Substitutions in a minibinder against a SnoaL-like protein

The target was a bacterial SnoaL-like domain-containing protein.

Target sequence: MKTLFITFLMITSLNINAQEMNDLFNIQQTISKLFVSTDNRNWNDIENLFTPKVTLDYSSMNHNPATELSPTDITSAWKTVLPGFTHTHHQIGNFITKIKGNKAHSFCYGTATHYLKNENGNIWTVVGSYDFDLVKVNNLWKISSMTFNYQYQDGNTKLIEQAIQNVTSK

Starting binder sequence: SLLVEAVFTHLAERATPGEQQEQIDSLQRLIRNVEKKGDGDENRAAVRVLRQALAAVQSVQARQQ

Folding the sequences together gives this model.
Amino acid sequence: MKTLFITFLMITSLNINAQEMNDLFNIQQTISKLFVSTDNRNWNDIENLFTPKVTLDYSSMNHNPATELSPTDITSAWKTVLPGFTHTHHQIGNFITKIKGNKAHSFCYGTATHYLKNENGNIWTVVGSYDFDLVKVNNLWKISSMTFNYQYQDGNTKLIEQAIQNVTSK
Amino acid sequence: SLLVEAVFTHLAERATPGEQQEQIDSLQRLIRNVEKKGDGDENRAAVRVLRQALAAVQSVQARQQ
């Protein structure tokens, strides 16, 4: 009786730890794939990482409350700007992730560098952090909320106007 | 992954009144140029983004006067 009970508790504990490690890995994969897919302009891959309704919060920059968008609303807006840069590079790190059942919250640092050849400077960099909410749907972690916490920027801030012009002049 | 409206709000808040007016004039020119190219889905999405940016700069300008 005691030996069978102790064995059951040990097997159950090992399975819970393995599930939590898999969830942690897959949450960080979902977030990493968002930024890699964004930098590669893989619009369908981006859209598949979100829930059908997504809360987007840029109040640290625009002082407005968070808004609810569809994934296609997000990518339609990004298509107007991001292809106008020759390169974009989102470097993320310093993950702090908390998991509660099929829900999670993940914090990370983020640095977005935008490259476009220009006489007044080729680089525009924006630095801050992200807070993500995620839900597990059909054994996949999807992003339900993204908050950008702006800290500072540097470089040629007029590159965004040139990038929009590059996209729209086609 | 920046929100264009948020970037233009942030830039306008750090700009002089003259610089804000240059931002407005530039955005208005871009909107007119896209509208000349036709009504395709990509052009309509671009106009929406540009009009949100324009409204953001105009809102900052109005608040600072």
């Amino acid at each position: 009786m005691k030996t069978l009970f102790i064995t059951f508790l040990m097997i159950t504990s090992l399975n819970i730890n393995a599930q939590e490690m898999n969830d942690l890995f897959n949450i960080q994969q979902t977030i990493s794939k968002l930024f890699v897919s964004t930098d590669n302009r893989n619009w369908n891959d981006i859209e598949n990482l979100f829930t059908p309704k997504v809360t987007l919060d840029y109040s640290s920059m625009n002082h407005n409350p968070a808004t609810e968008l569809s994934p296609t609303d997000i990518t339609s807006a990004w298509k107007t700007v991001l292809p106008g840069f020759t390169h974009t590079h989102h470097q993320i790190g310093n993950f702090i992730t908390k998991i509660k059942g099929n829900k999670a919250h993940s914090f990370c640092y983020g640095t977005a560098t935008h490259y476009l050849k220009n006489e007044n400077g080729n680089i525009w960099t924006v630095v801050g952090s992200y807070d993500f909410d995620l839900v597990k749907v059909n054994n996949l972690w999807k992003i339900s909320s993204m908050t950008f916490n702006y800290q500072y920027q540097d470089g040629n801030t007029k590159l965004i106007e040139q990038a929009i012009q590059n996209v729209t002049s086609k | 992954s920046l929100l264009v409206e948020a970037v233009f709000t942030h830039l306008a808040e750090r700009a002089t009144p003259g610089e804000q007016q240059e931002q407005i004039d530039s955005l208005q020119r871009l909107i007119r140029n896209v509208e000349k190219k036709g009504d395709g889905d990509e052009n309509r999405a671009a106009v929406r983004v540009l009009r949100q940016a324009l409204a953001a700069v105009q809102s900052v300008q109005a608040r600072q006067q």

All structures and binding outcomes below were predicted by computer rather than measured.

1. S1Q was predicted to come out about level with the starting design. Binder Ser1, in the N-terminal loop, had made a backbone hydrogen bond to target Tyr58, whereas glutamine found no lasting partner. That bond apparently contributed little, as is common at a flexible chain end. The starting design remained the current lead.

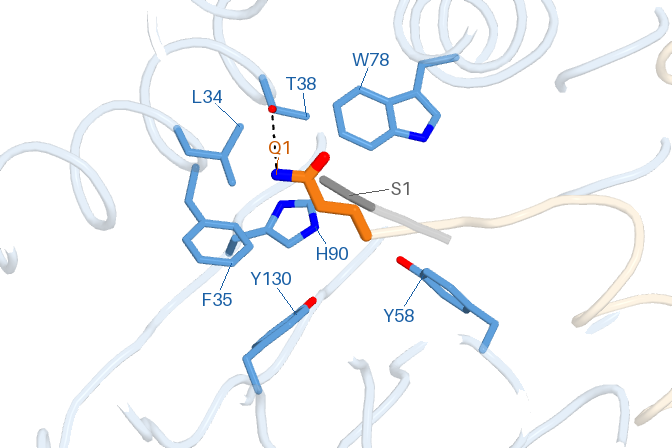
S1Q is shown with target residues including Tyr58 and Trp78, with the old side chain in gray, the new one in orange and the target's residues in blue. Each close-up shows one of several predicted models, with close polar atoms joined by dashes; the text follows the consensus of the predictions, so the two can differ.

2. The H10W substitution seemed to hurt predicted binding. In the binder's first helix, His10 had rested against target Met61 and Tyr150 and formed a hydrogen bond with the tyrosine. Tryptophan kept both neighbors and reached target Gln153, but lost the bond. This suggested that a well-placed polar group mattered more here than a larger ring, and His10 was retained.

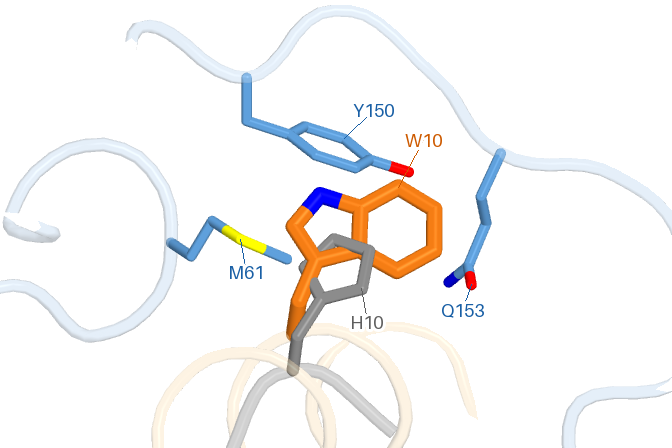
H10W is shown with target Met61, Tyr150 and Gln153.

3. Built into the current lead, E13H roughly preserved predicted binding. Binder Glu13, farther along the first helix, exchanged its hydrogen bond to target His63 for packing between the two histidines. Elsewhere, binder Val4 gained contact with target Ile164, while binder Val49 left target Ala77. The gains and losses may have balanced, and the substitution was not kept.

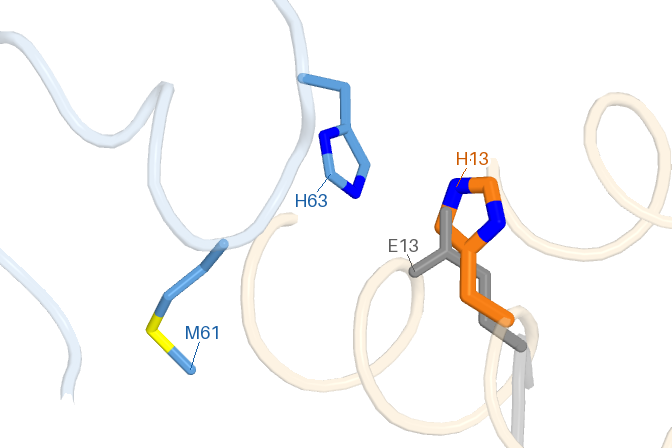
E13H is shown with target Met61 and His63.

4. L2N appeared beneficial to modelled binding. Leu2, in the binder's opening loop, had lain against target Trp124, whereas asparagine sat against target Ala77. Binder Leu3 also gained contact with target Trp78, and binder Val4 with target Ala77. The benefit may therefore have come from seating this whole end of the binder against that target helix. This variant became the current lead.

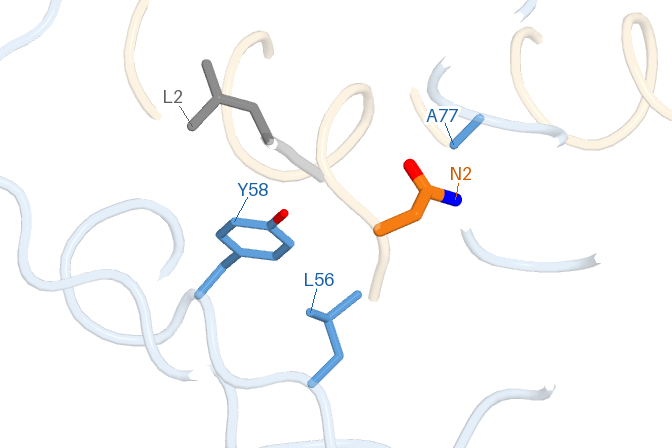
L2N is shown with target Leu56, Tyr58 and Ala77, with the old binder superimposed on the new pose.

5. Predicted binding for L3F+V4L was better than that of the current lead. At the start of the binder's first helix, Phe3 kept the contacts with target Tyr58 and Trp78 and added Val81. Binder Leu4 gave up target Ala77, kept Val81 and reached Thr80, Ile160 and Ile164. The larger side chains probably covered this mostly hydrophobic surface more fully, although neither substitution could be credited alone. Both were carried forward.

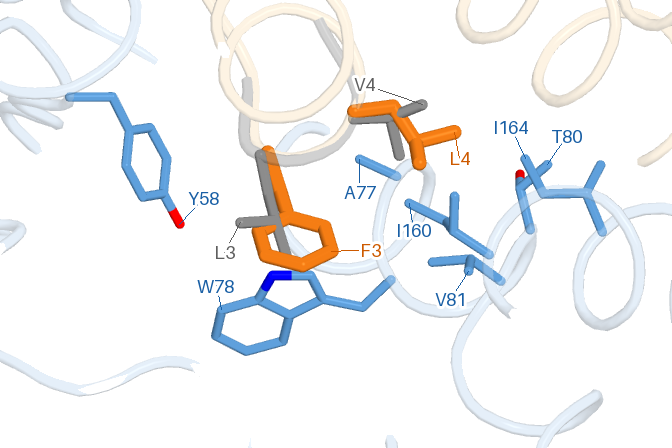
L3F+V4L is shown with target Tyr58, Ala77, Trp78, Thr80, Val81, Ile160 and Ile164.

6. F3W was expected to finish about even with the current lead. Tryptophan retained the contacts of binder Phe3 with target Tyr58, Trp78 and Val81, and extended to target Leu82. The added reach brought no clear advantage, perhaps because phenylalanine already covered the useful part of the patch. Phe3 stayed.

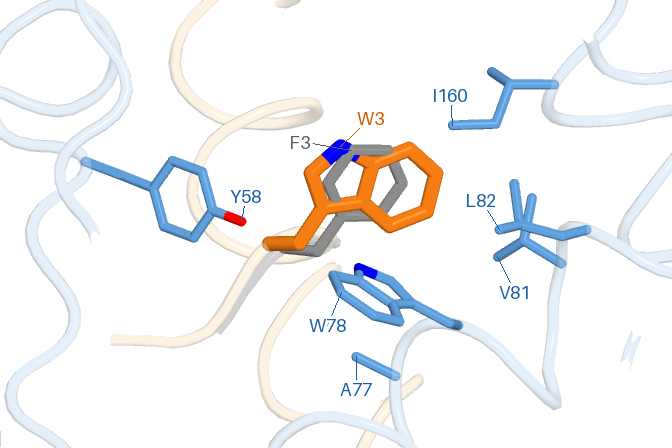
F3W is shown with target residues including Tyr58, Trp78, Val81 and Leu82.

7. The Q23Y substitution seemed to weaken computed binding. Gln23, in the binder's second helix, had only grazed target Glu161. Tyrosine settled against that glutamate, while binder Phe8 lost contact with it. A bulky ring may have screened the acidic group from water without offering a compensating charge, though the contacts did not establish a cause. The variant was set aside.

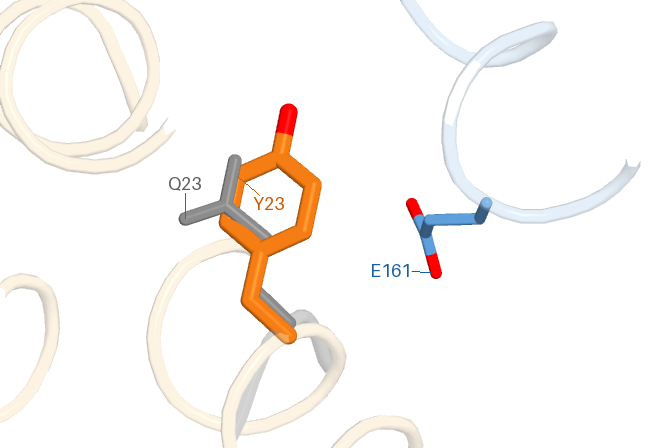
Q23Y is shown with target Glu161.

8. Introduced into the current lead, Q23R+L30M loosened predicted binding. Binder Arg23 formed a salt bridge with target Glu161, which glutamine had scarcely reached. In the same helix, binder Met30 kept leucine's contact with target Ile164 but traded Gln165 for Glu161. Binder Ser26 lost its hydrogen bond to target Glu161, and binder Leu50 lost contact with target Ile164. The salt bridge apparently did not offset the rearrangement, but the cost could not be assigned to either substitution. Neither was kept.

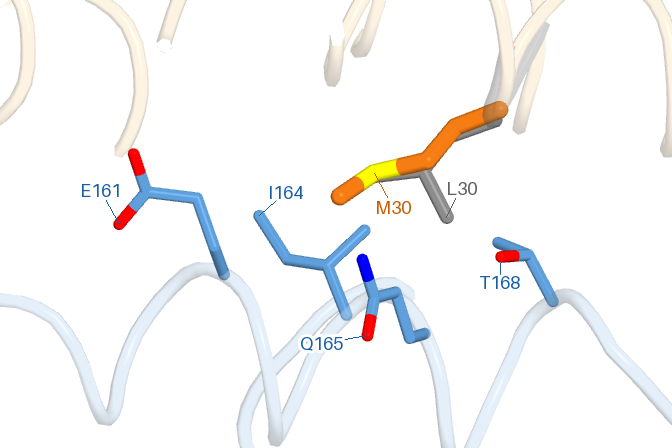
L30M is shown with target Glu161, Ile164, Gln165 and Thr168.

9. A6M+S26R appeared strongly detrimental to predicted binding. In the binder's first helix, Ala6 had fitted against target Tyr58 and Asn62, whereas methionine touched Tyr58 and Met61. Nearby, binder Asn2 left target Ala77, binder Phe3 left target Tyr58, and binder Glu5 lost its hydrogen bond to target Asn62. Binder Arg26 replaced serine's hydrogen bond to target Glu161 with a salt bridge, but brought positive charge close to target Lys158. Disturbed packing, repulsion or both could have been responsible, and the pair was dropped.

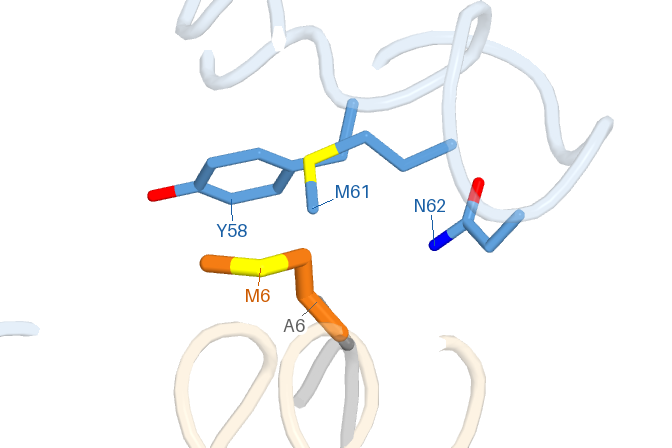
A6M is shown with target Tyr58, Met61 and Asn62.

10. Computed binding for A6R+L30N was about equal to that of the current lead. Binder Arg6 kept alanine's neighbors, target Tyr58 and Asn62, and added hydrogen bonds to target Asn62, Thr67 and the Leu56 backbone. Binder Asn30 stayed against target Ile164, left Gln165 and formed a hydrogen bond with Thr168. Binder Glu19 gained a salt bridge to target Lys158. However, binder Ser1 and Glu5 lost their hydrogen bonds to target Asn62, and binder Phe3 left target Val81. The new interactions may only have replaced the old, and the current lead stood.

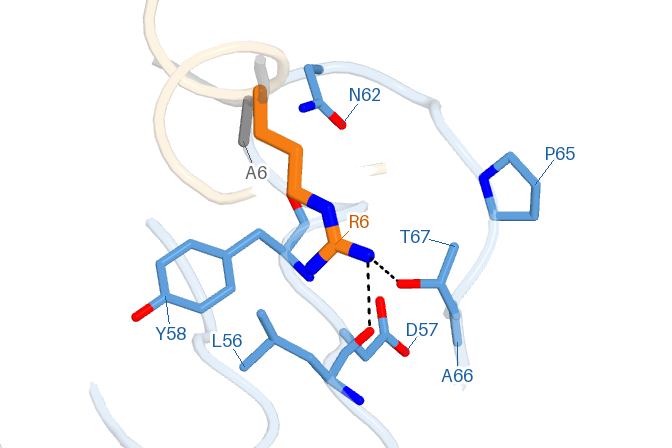
A6R is shown with target residues including Leu56, Tyr58, Asn62 and Thr67.

11. A6F was predicted to fall far behind the current lead. Phenylalanine added target Leu56 to alanine's contacts with Tyr58 and Asn62. Yet hydrogen bonds disappeared from binder Ser1 and Glu5 to target Asn62, and from binder Glu13 to target His63. A rigid ring may have wedged the helix out of position. Size alone was an incomplete explanation, since arginine, which is flexible and supplied hydrogen bonds of its own, had been tolerated alongside L30N. Ala6 was retained.

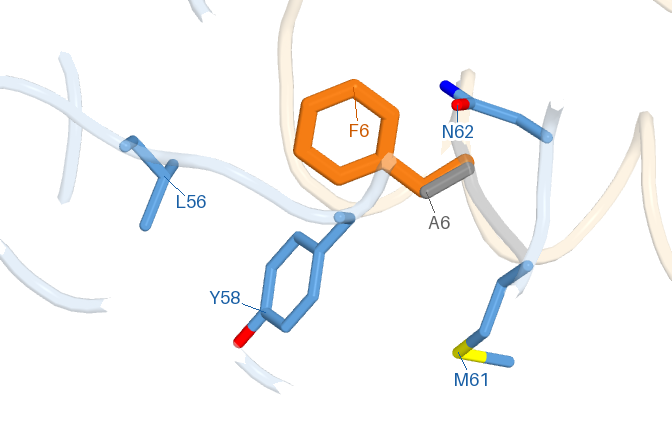
A6F is shown with target Leu56, Tyr58, Met61 and Asn62.

12. The L30A substitution seemed to help predicted binding. Binder Leu30 had leaned on target Ile164 and Gln165, whereas alanine met Thr168. Along the second helix, binder Glu19 gained contact with target Lys158, and binder Ser26 exchanged its hydrogen bond to target Glu161 for packing. The smaller side chain may have let this helix settle more comfortably. There were apparent costs too: binder Glu22 approached the like charge of target Glu161, and binder Phe8 and Leu50 left target Glu161 and Thr80, respectively. This variant became the current lead.

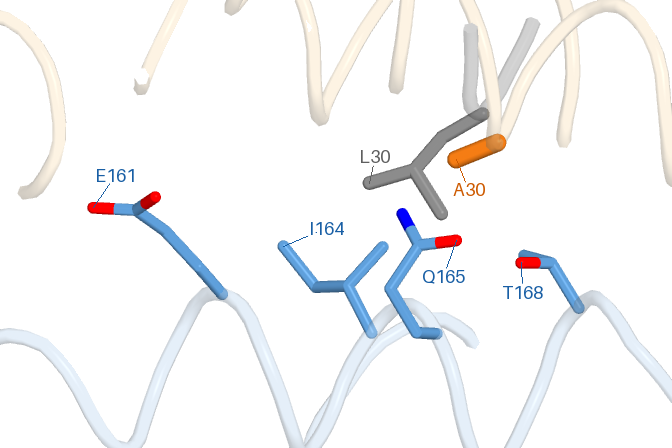
L30A is shown with target Glu161, Ile164, Gln165 and Thr168.

13. Placed in the current lead, which now carried Ala30, F3W left predicted binding about the same. Tryptophan kept phenylalanine's contacts with target Tyr58, Trp78 and Val81 and added Ala77. Binder Arg48 gained a salt bridge to target Asp73, while binder Val7 and Val49 left target Ile160 and Thr80, respectively. The larger ring had thus offered no clear benefit in either background, and Phe3 remained.

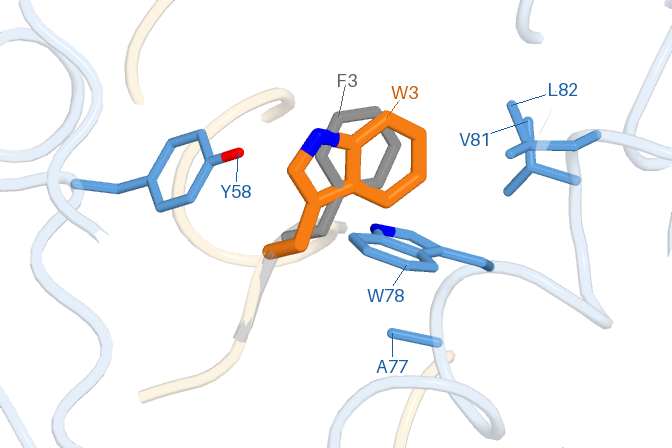
F3W is shown with target Tyr58, Ala77, Trp78, Val81 and Leu82.

14. Q23K+R29F appeared inconsequential for modelled binding. In the second helix, binder Lys23 turned a marginal contact with target Glu161 into a salt bridge. Binder Phe29 only brushed target Gln165, to which arginine had made a hydrogen bond. The substitutions may have offset each other, or each may have mattered little. Neither was carried forward.

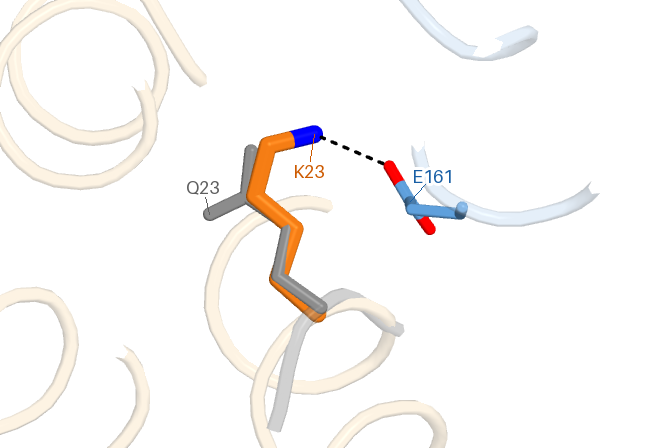
Q23K is shown with target Glu161.

15. Predicted binding for L4D was close to that of the current lead. Binder Leu4 had been resting on target Val81 and Ile164, whereas aspartate touched Ala77 and formed a hydrogen bond with Thr80. Binder Phe3 also reached target Leu82, and binder Glu5 gained a hydrogen bond to target Asn64. These interactions plausibly made up for the lost hydrophobic packing, so the position did not seem to require a nonpolar residue. Leu4 stayed.

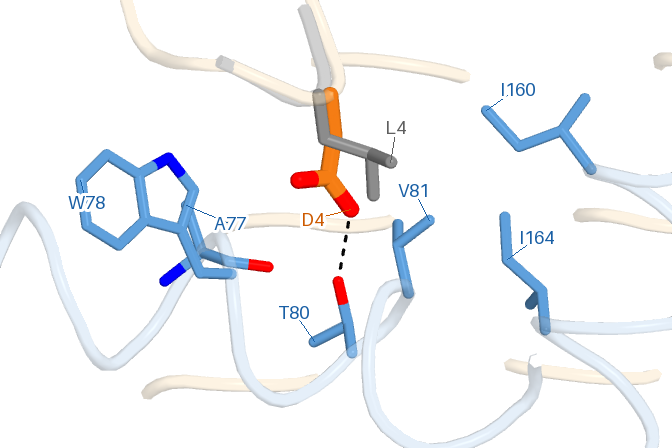
L4D is shown with target residues including Ala77, Thr80, Val81 and Ile164.

16. N33S was expected to come out roughly level with the current lead. Asn33, in the binder's second helix, had touched target Thr168 and Ser169, and the shorter serine kept only Thr168. The contact with target Ser169 therefore looked dispensable. The current lead was unchanged.

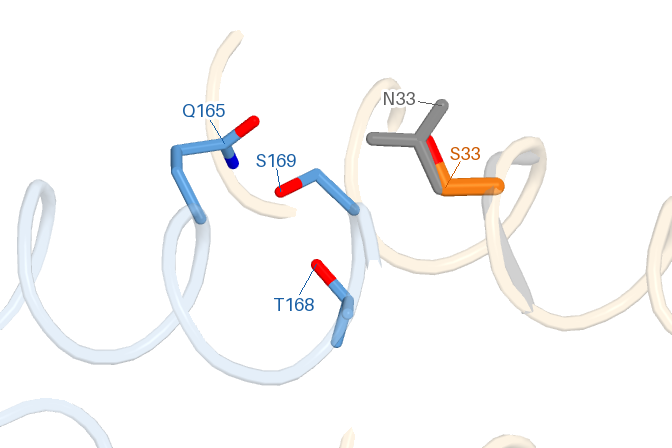
N33S is shown with target Gln165, Thr168 and Ser169.

17. The R14Y substitution seemed to do little to predicted binding. Arg14, in the binder's first helix, had made only glancing contact with target Gln153, and tyrosine made no persistent contact. The position probably lay too far toward the edge of the interface for this change to matter, and Arg14 was retained.

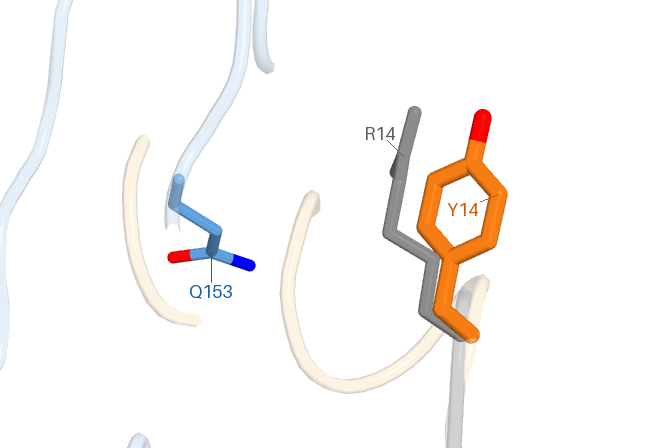
R14Y is shown with target Gln153.

The best design overall was variant 12, which carried L2N+L3F+V4L+L30A. It was predicted to bind far better than the starting design, and its interface was modelled with confidence.

Final binder sequence: SNFLEAVFTHLAERATPGEQQEQIDSLQRAIRNVEKKGDGDENRAAVRVLRQALAAVQSVQARQQ

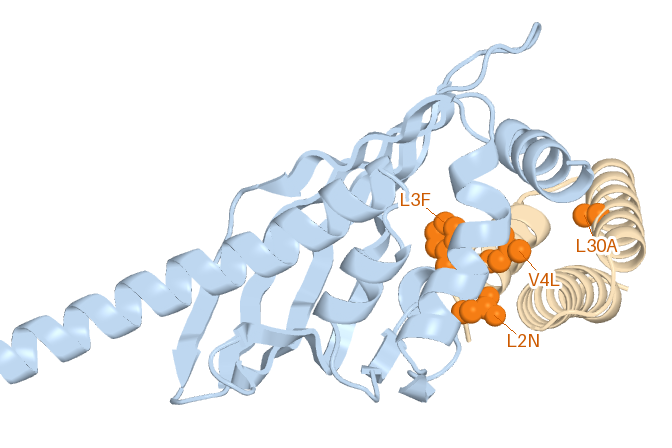
The final complex is shown with the target in pale blue, the binder in pale orange and the side chains that differ from the start as orange spheres.

The predictions favored a binder whose first helix covered the target's hydrophobic surface. An aromatic residue at binder position 3 suited target Tyr58, Trp78 and Val81, with phenylalanine sufficient. Beside it, asparagine was preferred to leucine at position 2, while position 4 accepted leucine or aspartate. Binder Val7 and Phe8 together covered target Trp124, Ile160 and Ile164, although neither was varied. Small alanine suited binder position 6, next to the hydrogen bonds around target Asn62, and histidine suited position 10, where it bonded to target Tyr150.

On the binder's second helix, the predictions favored alanine over leucine at position 30, facing target Thr168. Polar contacts accompanied it, with binder Glu19 and Glu22 paired with target Lys158, and binder Ser26 and Arg29 bonded to target Gln165. The binder substitutions to avoid were large aromatics at positions 6, 10 and 23, along with A6M+S26R and Q23R+L30M. No variant that added a salt bridge to target Glu161 improved predicted binding, though each carried a second substitution. Overall, the predictions favored side chains that fitted alongside the neighboring interactions over those that simply reached more of the target.